The target was the UPF0301 protein MAGMO_p10030 from Magnetococcus massalia.

Target sequence: MMGSFESLAGKLLIAVPSLLDAYFTRTVIYLCAHSEEGALGLVVNQPMEASVAEISQQLEIPWDRTGHSPVCLGGPVSPEQGFILFEQPITSAGSIEVSPGVHMGTNPEILTHLGRDGATERFLFVLGYAGWAEGQLEEELQENSWLVTDGDPRILFDVGYDKRWEEALHALGVDPSLLVESSGGRAN

Starting binder sequence: SRFTVYEDGKRITPEELFEIAFRYYDEMSPRRRERLEDIYRDYLEGGGDPSRFMQRTFLLLMRFLLQ

In silico complex, binder last:
């Protein structure tokens, strides 16, 4: 069978630092879709100063939920477009279940559900996305630009933003210290 | 596969997703129309793998709607 494509939808892509690049970025991307036609992913570990409450107010959507929920930078494409990752389907809006326990939707009415008084559903709101043209992600994988692990809902919704890169590496059995040169490196 | 599309909280079938995408057919470029047709043909000829069809159709539709 010639068309056996292996989709990585629902996986986490972990940016592989080169020796020169190891000191500049630690990016984790959740892949929402991946096919012969390309891919769409969301950066999940780069919170911004803006809050979801503020965005909801701009959209004239009531936000009665307590607690701080930052808006995250999801990627460079269409930075005005919101994407929401969440744990369960919402009856009033279209969405997709990308992987077990991880849903994605773009309808602002999802915020109406998530922002209800007393709501406890965990979610991630991002602005913008990372896109790959046909064949592009496959080429980057062949060049070893990414490590791939399962899109564990714990990493997406429980782990703090600054720990997601390390937790994704630990899920692969990779020691993050082996990818990052520290001061004094010999003290390991 | 676990790639599942929901409409108003209800799971939709591959056929229903195709109908949704097809509503935009006349607004699509000739290249997008051809790709949508190829996706459907591959589904029918590839033994009807719903998850692969859903993902390909969703990605095509999402890119159209996000442009």

Every structure and binding outcome described here was computed, and none was measured in an experiment.

## Variant 1

With Tyr6Phe and Leu59His, the binder's engagement with the target was predicted to be severely impaired. In the parent sequence, Tyr6, on the binder's strand, had hydrogen-bonded to target Glu97, and Leu59, on its third helix, had rested against target Ala33, Glu37, Gly38 and Ala39. The variant could not be placed reliably. Losing the tyrosine hydroxyl or putting a polar ring against these mostly small residues might each have been responsible.

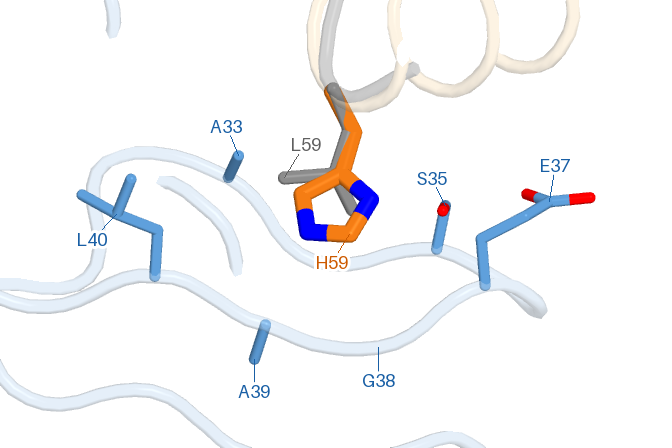
Leu59His near target Ala33, Glu37, Gly38 and Ala39, with the old side chain gray, the new one orange and target residues blue. Here and below, any dashes link polar atoms that lie close in one sampled model; the text goes by what most predictions agree on, which may be fewer bonds.

## Variant 2

Of the parent sequence and the Arg56His/Leu66Tyr variant, the parent was by far the better predicted binder. On the third helix, Arg56 had formed salt bridges with target Glu36 and Glu37, while Leu66 had nestled against target Gln81, Phe83 and Tyr129. No dependable complex emerged. Histidine, shorter and mostly neutral, probably replaced the arginine poorly, and tyrosine may have crowded the leucine's site.

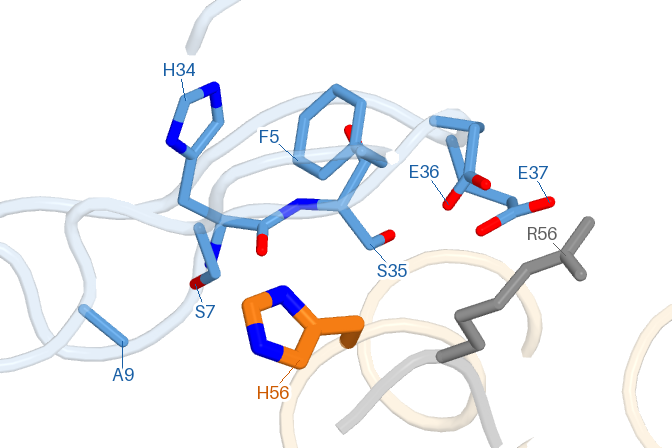
Arg56His near target Ser35, Glu36 and Glu37, overlaid on the parent's pose.

## Variant 3

The Asp8Ser/Arg63Tyr mutant was expected to bind much less avidly than the parent sequence. The binder's loop residue Asp8 had only grazed target residues Ile90 to Gly94, whereas Arg63 had hydrogen-bonded to the backbone of target Ala39 and Trp132. The variant's position was uncertain, but Arg63Tyr was the likelier cause, since a rigid ring cannot reach backbone carbonyls as arginine does.

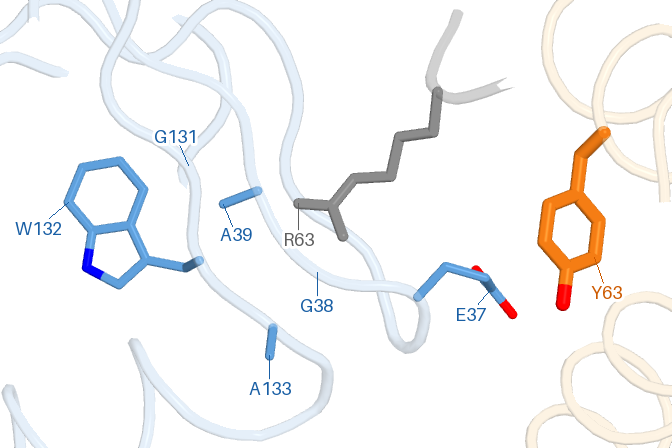
Arg63Tyr near target Ala39 and Trp132, overlaid on the parent's pose.

## Variant 4

When the binder took on Asp8Leu, Ile39His and Arg56His, its predicted engagement fell sharply. Asp8 had been peripheral, but Ile39, on the second helix, had leaned on target Glu37, one of Arg56's salt-bridge partners. The model found no convincing arrangement. The recurrence of Arg56His cast suspicion on the lost charge without isolating it.

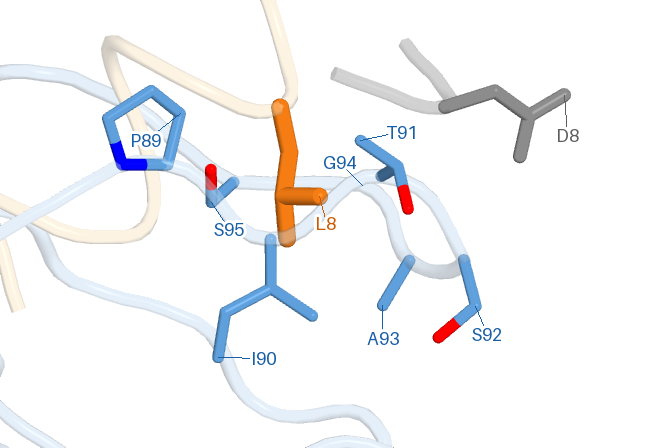
Asp8Leu beside target Ile90 to Gly94, overlaid on the parent's pose.

## Variant 5

Between the parent sequence and the Phe3Met/Tyr6Lys variant, the prediction strongly favored the parent. The binder's Phe3 had lain against target Ala33 and Ile96, and Tyr6 against target Pro89, Glu97 and His103. Replacing both rings with flexible chains may have loosened this end of the interface, although the complex was too uncertain to show how.

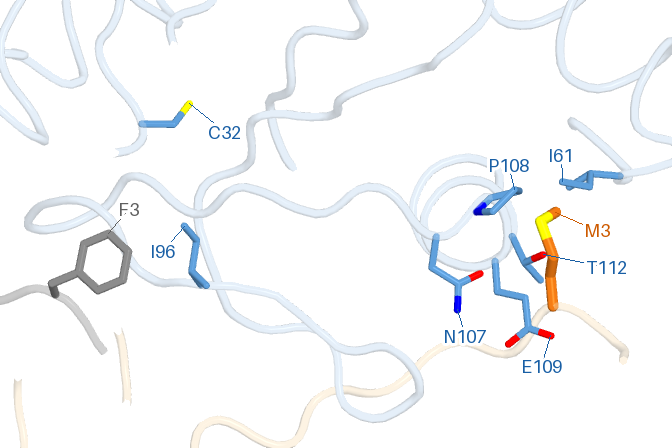
Phe3Met near target Cys32 and Ile96, overlaid on the parent's pose.

## Variant 6

The Arg63Phe/Leu66Ile mutant was predicted to bind far less avidly than the parent sequence, and it had no trustworthy placement. Phenylalanine could not supply Arg63's hydrogen bonds to the target backbone. Isoleucine kept Leu66's hydrophobicity, but its branch nearer the main chain may have fitted poorly against target Phe83 and Tyr129.

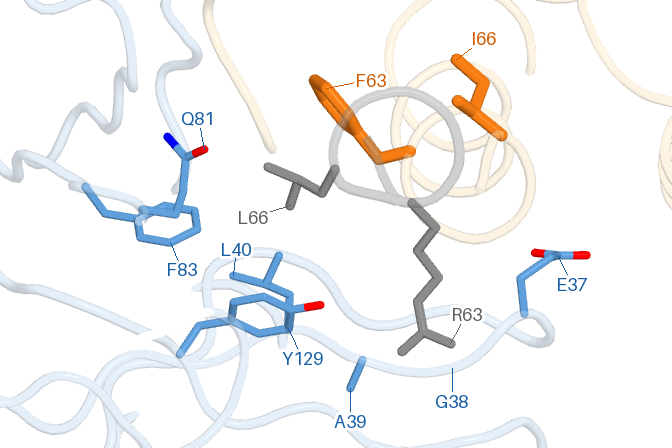
Arg63Phe and Leu66Ile near target Ala39, Gln81, Phe83 and Tyr129, overlaid on the parent's pose.

## Variant 7

Introducing Glu7Leu and Arg56Asp greatly impaired the modelled engagement. The binder's Glu7 had merely brushed target Gly94, so attention fell on position 56. The variant's binding mode was unresolved, but an aspartate facing target Glu36 and Glu37 would plausibly have turned attraction into repulsion.

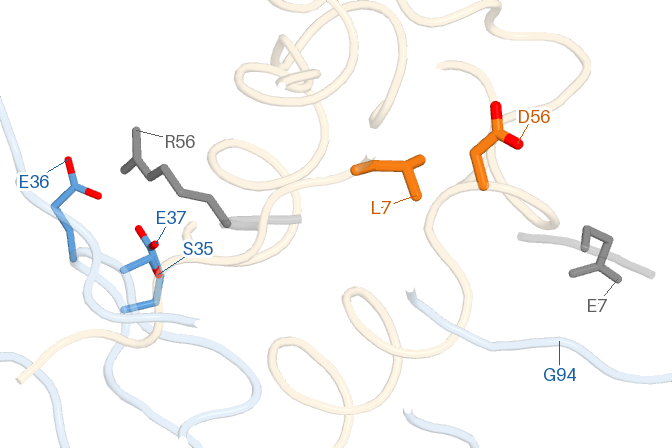
Arg56Asp and Glu7Leu near target Glu36, Glu37 and Gly94, overlaid on the parent's pose.

## Variant 8

Of the parent sequence and the Arg31His/Asp38Ile variant, the better predicted binder was the variant. Both mutations lay on the second helix. Arg31 had scarcely reached target Glu134, whereas His31 hydrogen-bonded to it, perhaps because the compact ring held its donor in a better position. Binder residue 38 made no persistent contact before or after, though an indirect contribution remained possible. Both mutations were carried forward.

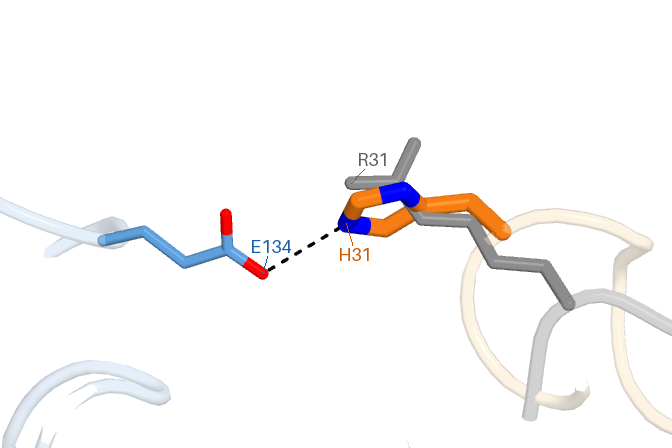
Arg31His beside target Glu134.

## Variant 9

The Arg2Lys/Glu7Tyr/Arg63Glu mutant was expected to bind less avidly than the new parent sequence. Binder positions 2 and 7 stayed at the fringe of the interface. Arg63 had lain against target Tyr129 and hydrogen-bonded to the backbone of target Trp132, but Glu63 only skimmed target Glu37 and Trp132. A carboxylate cannot donate that bond, which probably contributed to the decline. The binder's His31 also lost its bond to target Glu134, and new contacts from its Phe3 and Gln55 did not appear to compensate.

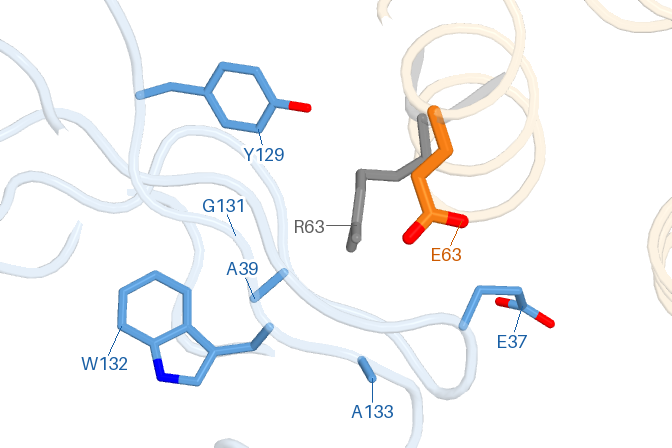
Arg63Glu near target Glu37, Tyr129 and Trp132.

## Variant 10

With Thr4Lys and Gly47Lys, the binder's predicted engagement was enhanced. Lys4 kept the backbone hydrogen bond that Thr4 had made with target Glu97, and added side-chain packing and a salt bridge to the same residue. Lys47, in a binder loop, found no lasting partner, just as the glycine had not.

Elsewhere, the binder's Tyr6 regained contact with target Pro89, Glu97 and His103, while its Gly9 lost a backbone bond to target Thr91 and its Arg35 a salt bridge to target Glu134. The new charge pair was the most direct explanation, though it was not tested alone. This variant became the parent sequence.

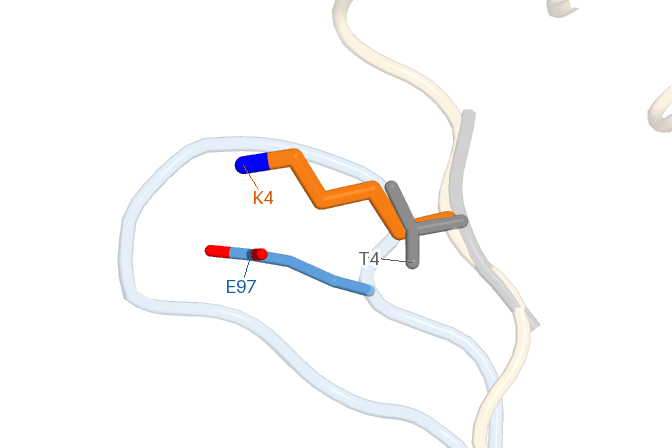
Thr4Lys beside target Glu97.

## Variant 11

Against the Lys4Gln/Glu7Ala/Leu59Tyr variant, the parent sequence was much the better predicted binder. No credible complex was obtained. Glutamine removed the charge that had paired with target Glu97, while alanine replaced a residue with little contact. Tyrosine may have been too bulky for Leu59's place against target Ala33, Gly38 and Ala39.

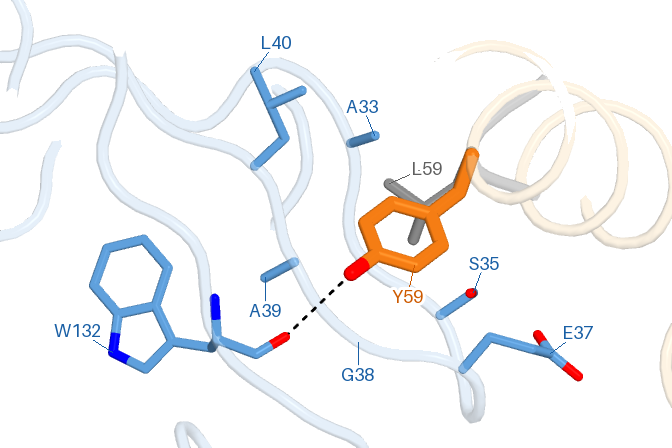
Leu59Tyr near target Ala33, Gly38, Ala39 and Trp132.

## Variant 12

The Tyr6Met/Arg52Asn/Gln55Asp mutant was predicted to bind far less avidly than the parent sequence, and its orientation remained in doubt. Methionine lacked Tyr6's ring and hydroxyl, and asparagine could not reproduce Arg52's salt bridge with target Glu36. Gln55 had hydrogen-bonded to target Ser7 and the backbone of target His34, a role probably ill suited to the shorter, charged aspartate. Any of these losses could have mattered.

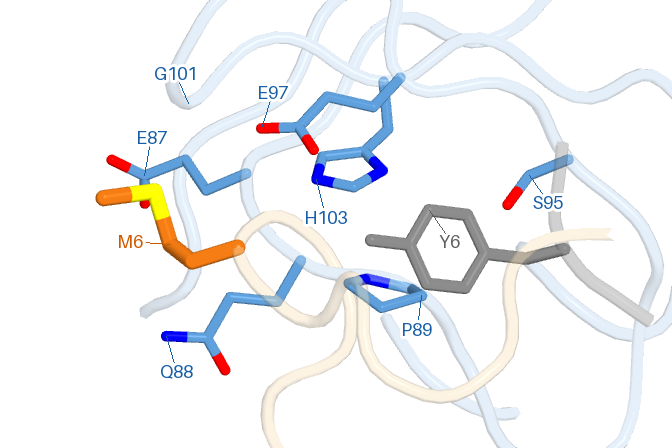
Tyr6Met near target Pro89, Glu97 and His103, overlaid on the parent's pose.

## Variant 13

When the binder took on Arg2Asn, Pro50Asp and Leu60Val, its modelled engagement improved. Arg2 had hardly met target Glu97, whereas Asn2 settled against target Pro100. Val60 touched target Glu37, where the leucine had made no consistent contact. Position 50 stayed clear of the target, though aspartate may have suited the start of the third helix.

The binder's Arg35 recovered its salt bridge with target Glu134, and its Phe3 and Leu59 gained contacts with target Ala33 and Ser35, respectively. Its Lys4 and Tyr6 lost some side-chain packing. The gain may therefore have reflected a small reseating of the binder, and all three mutations were retained.

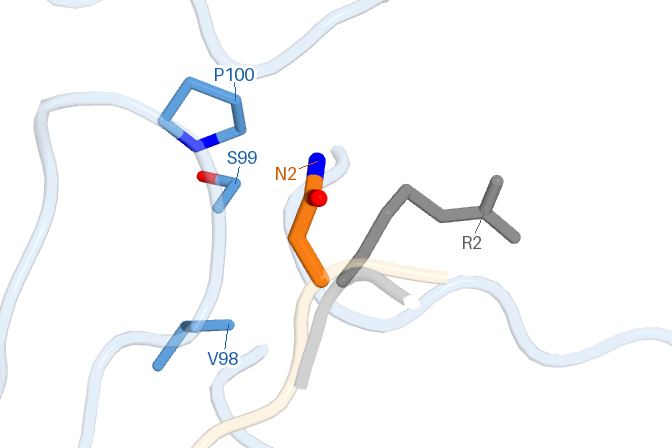
Arg2Asn near target Val98, Ser99 and Pro100.

## Variant 14

Of the parent sequence and the His31Tyr/Gln55Leu/Arg56Tyr variant, the parent was the stronger predicted binder by a wide margin. The variant could not be positioned with confidence. Leucine could not make Gln55's hydrogen bonds, and Tyr56 lacked the charge to pair with target Glu36 and Glu37. Tyr31 may also have been too long to reproduce the histidine's bond to target Glu134.

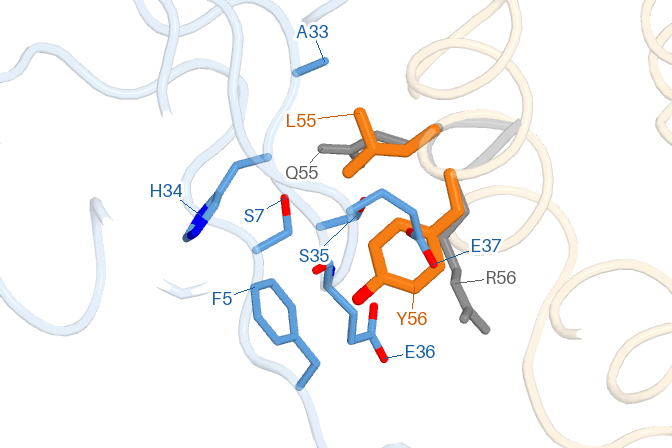
Arg56Tyr and Gln55Leu near target Ser7, His34, Glu36 and Glu37, overlaid on the parent's pose.

## Variant 15

The Phe3His/His31Tyr/Leu66Phe mutant was expected to bind much less avidly than the parent sequence, and it yielded no reliable complex. His3 brought polarity to a hydrophobic contact with target Ala33 and Ile96, and Tyr31 again replaced the partner of target Glu134. Phe66 may have been the wrong shape for the space beside target Gln81, Phe83 and Tyr129.

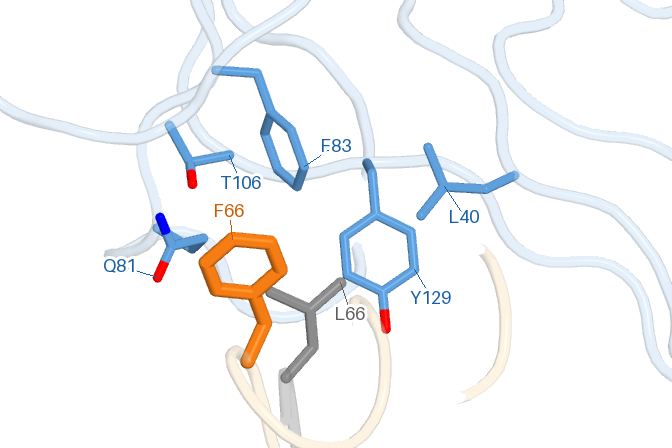
Leu66Phe near target Gln81, Phe83 and Tyr129.

## Variant 16

With Leu59Glu and Leu66Phe, predicted engagement was heavily impaired, and the binder's placement was again unclear. Leu59 had covered target Ala33, His34, Ser35, Gly38 and Ala39, where a glutamate would probably have been partly buried near acidic target residues. The ring at binder position 66 may have added to the penalty.

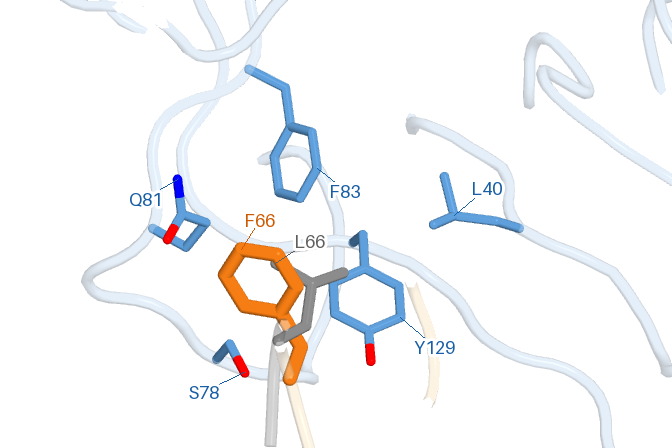
Leu66Phe near target Leu40, Gln81, Phe83 and Tyr129, overlaid on the parent's pose.

## The final design

Variant 13 was the best design overall. It carried Arg2Asn, Thr4Lys, Arg31His, Asp38Ile, Gly47Lys, Pro50Asp and Leu60Val, had a confidently modelled interface, and was predicted to bind far better than the starting design.

Final binder sequence: SNFKVYEDGKRITPEELFEIAFRYYDEMSPHRRERLEIIYRDYLEGKGDDSRFMQRTFLVLMRFLLQ

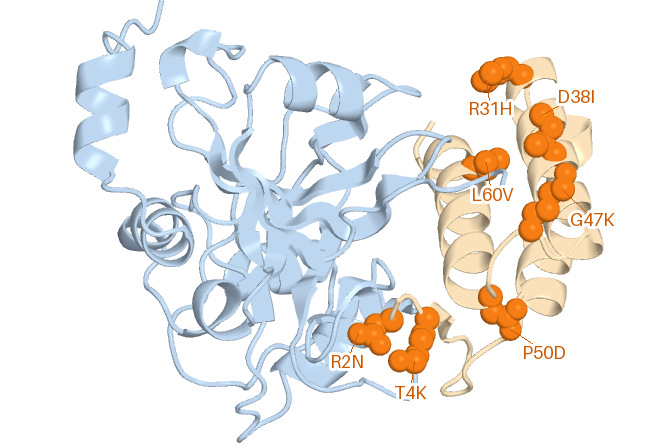
The final complex, with the target pale blue, the binder pale orange and side chains that differ from the start shown as orange spheres.

## What the target wanted from a binder

The predictions favored a binder strand whose backbone paired with target Ser95 and Glu97 through positions 4 and 6, with lysine at 4 and tyrosine at 6. Beside it, the hydrophobic Phe3, Val5 and Phe58 of the binder covered target Ile96. The compact leucines at binder positions 59 and 66 suited the patches around target Ala33 and Phe83, respectively.

Polar contacts called for positive charges and hydrogen-bond donors. The binder's Arg35, Arg52 and Arg56 met the acidic target residues Glu36, Glu37 and Glu134, and its His31 also bonded to Glu134. Its Gln55 and Arg63 reached the target backbone at His34 and Trp132, respectively.

The predictions disfavored variants that gave up arginine at binder position 56 or 63, lost the native rings at 3 and 6, replaced Gln55, put a ring or an acid at 59, or exchanged Leu66 even for isoleucine. Because mutations always came in groups, these individual preferences remained inferences. Every predicted gain came from leaving this core intact while adding contacts at its edge.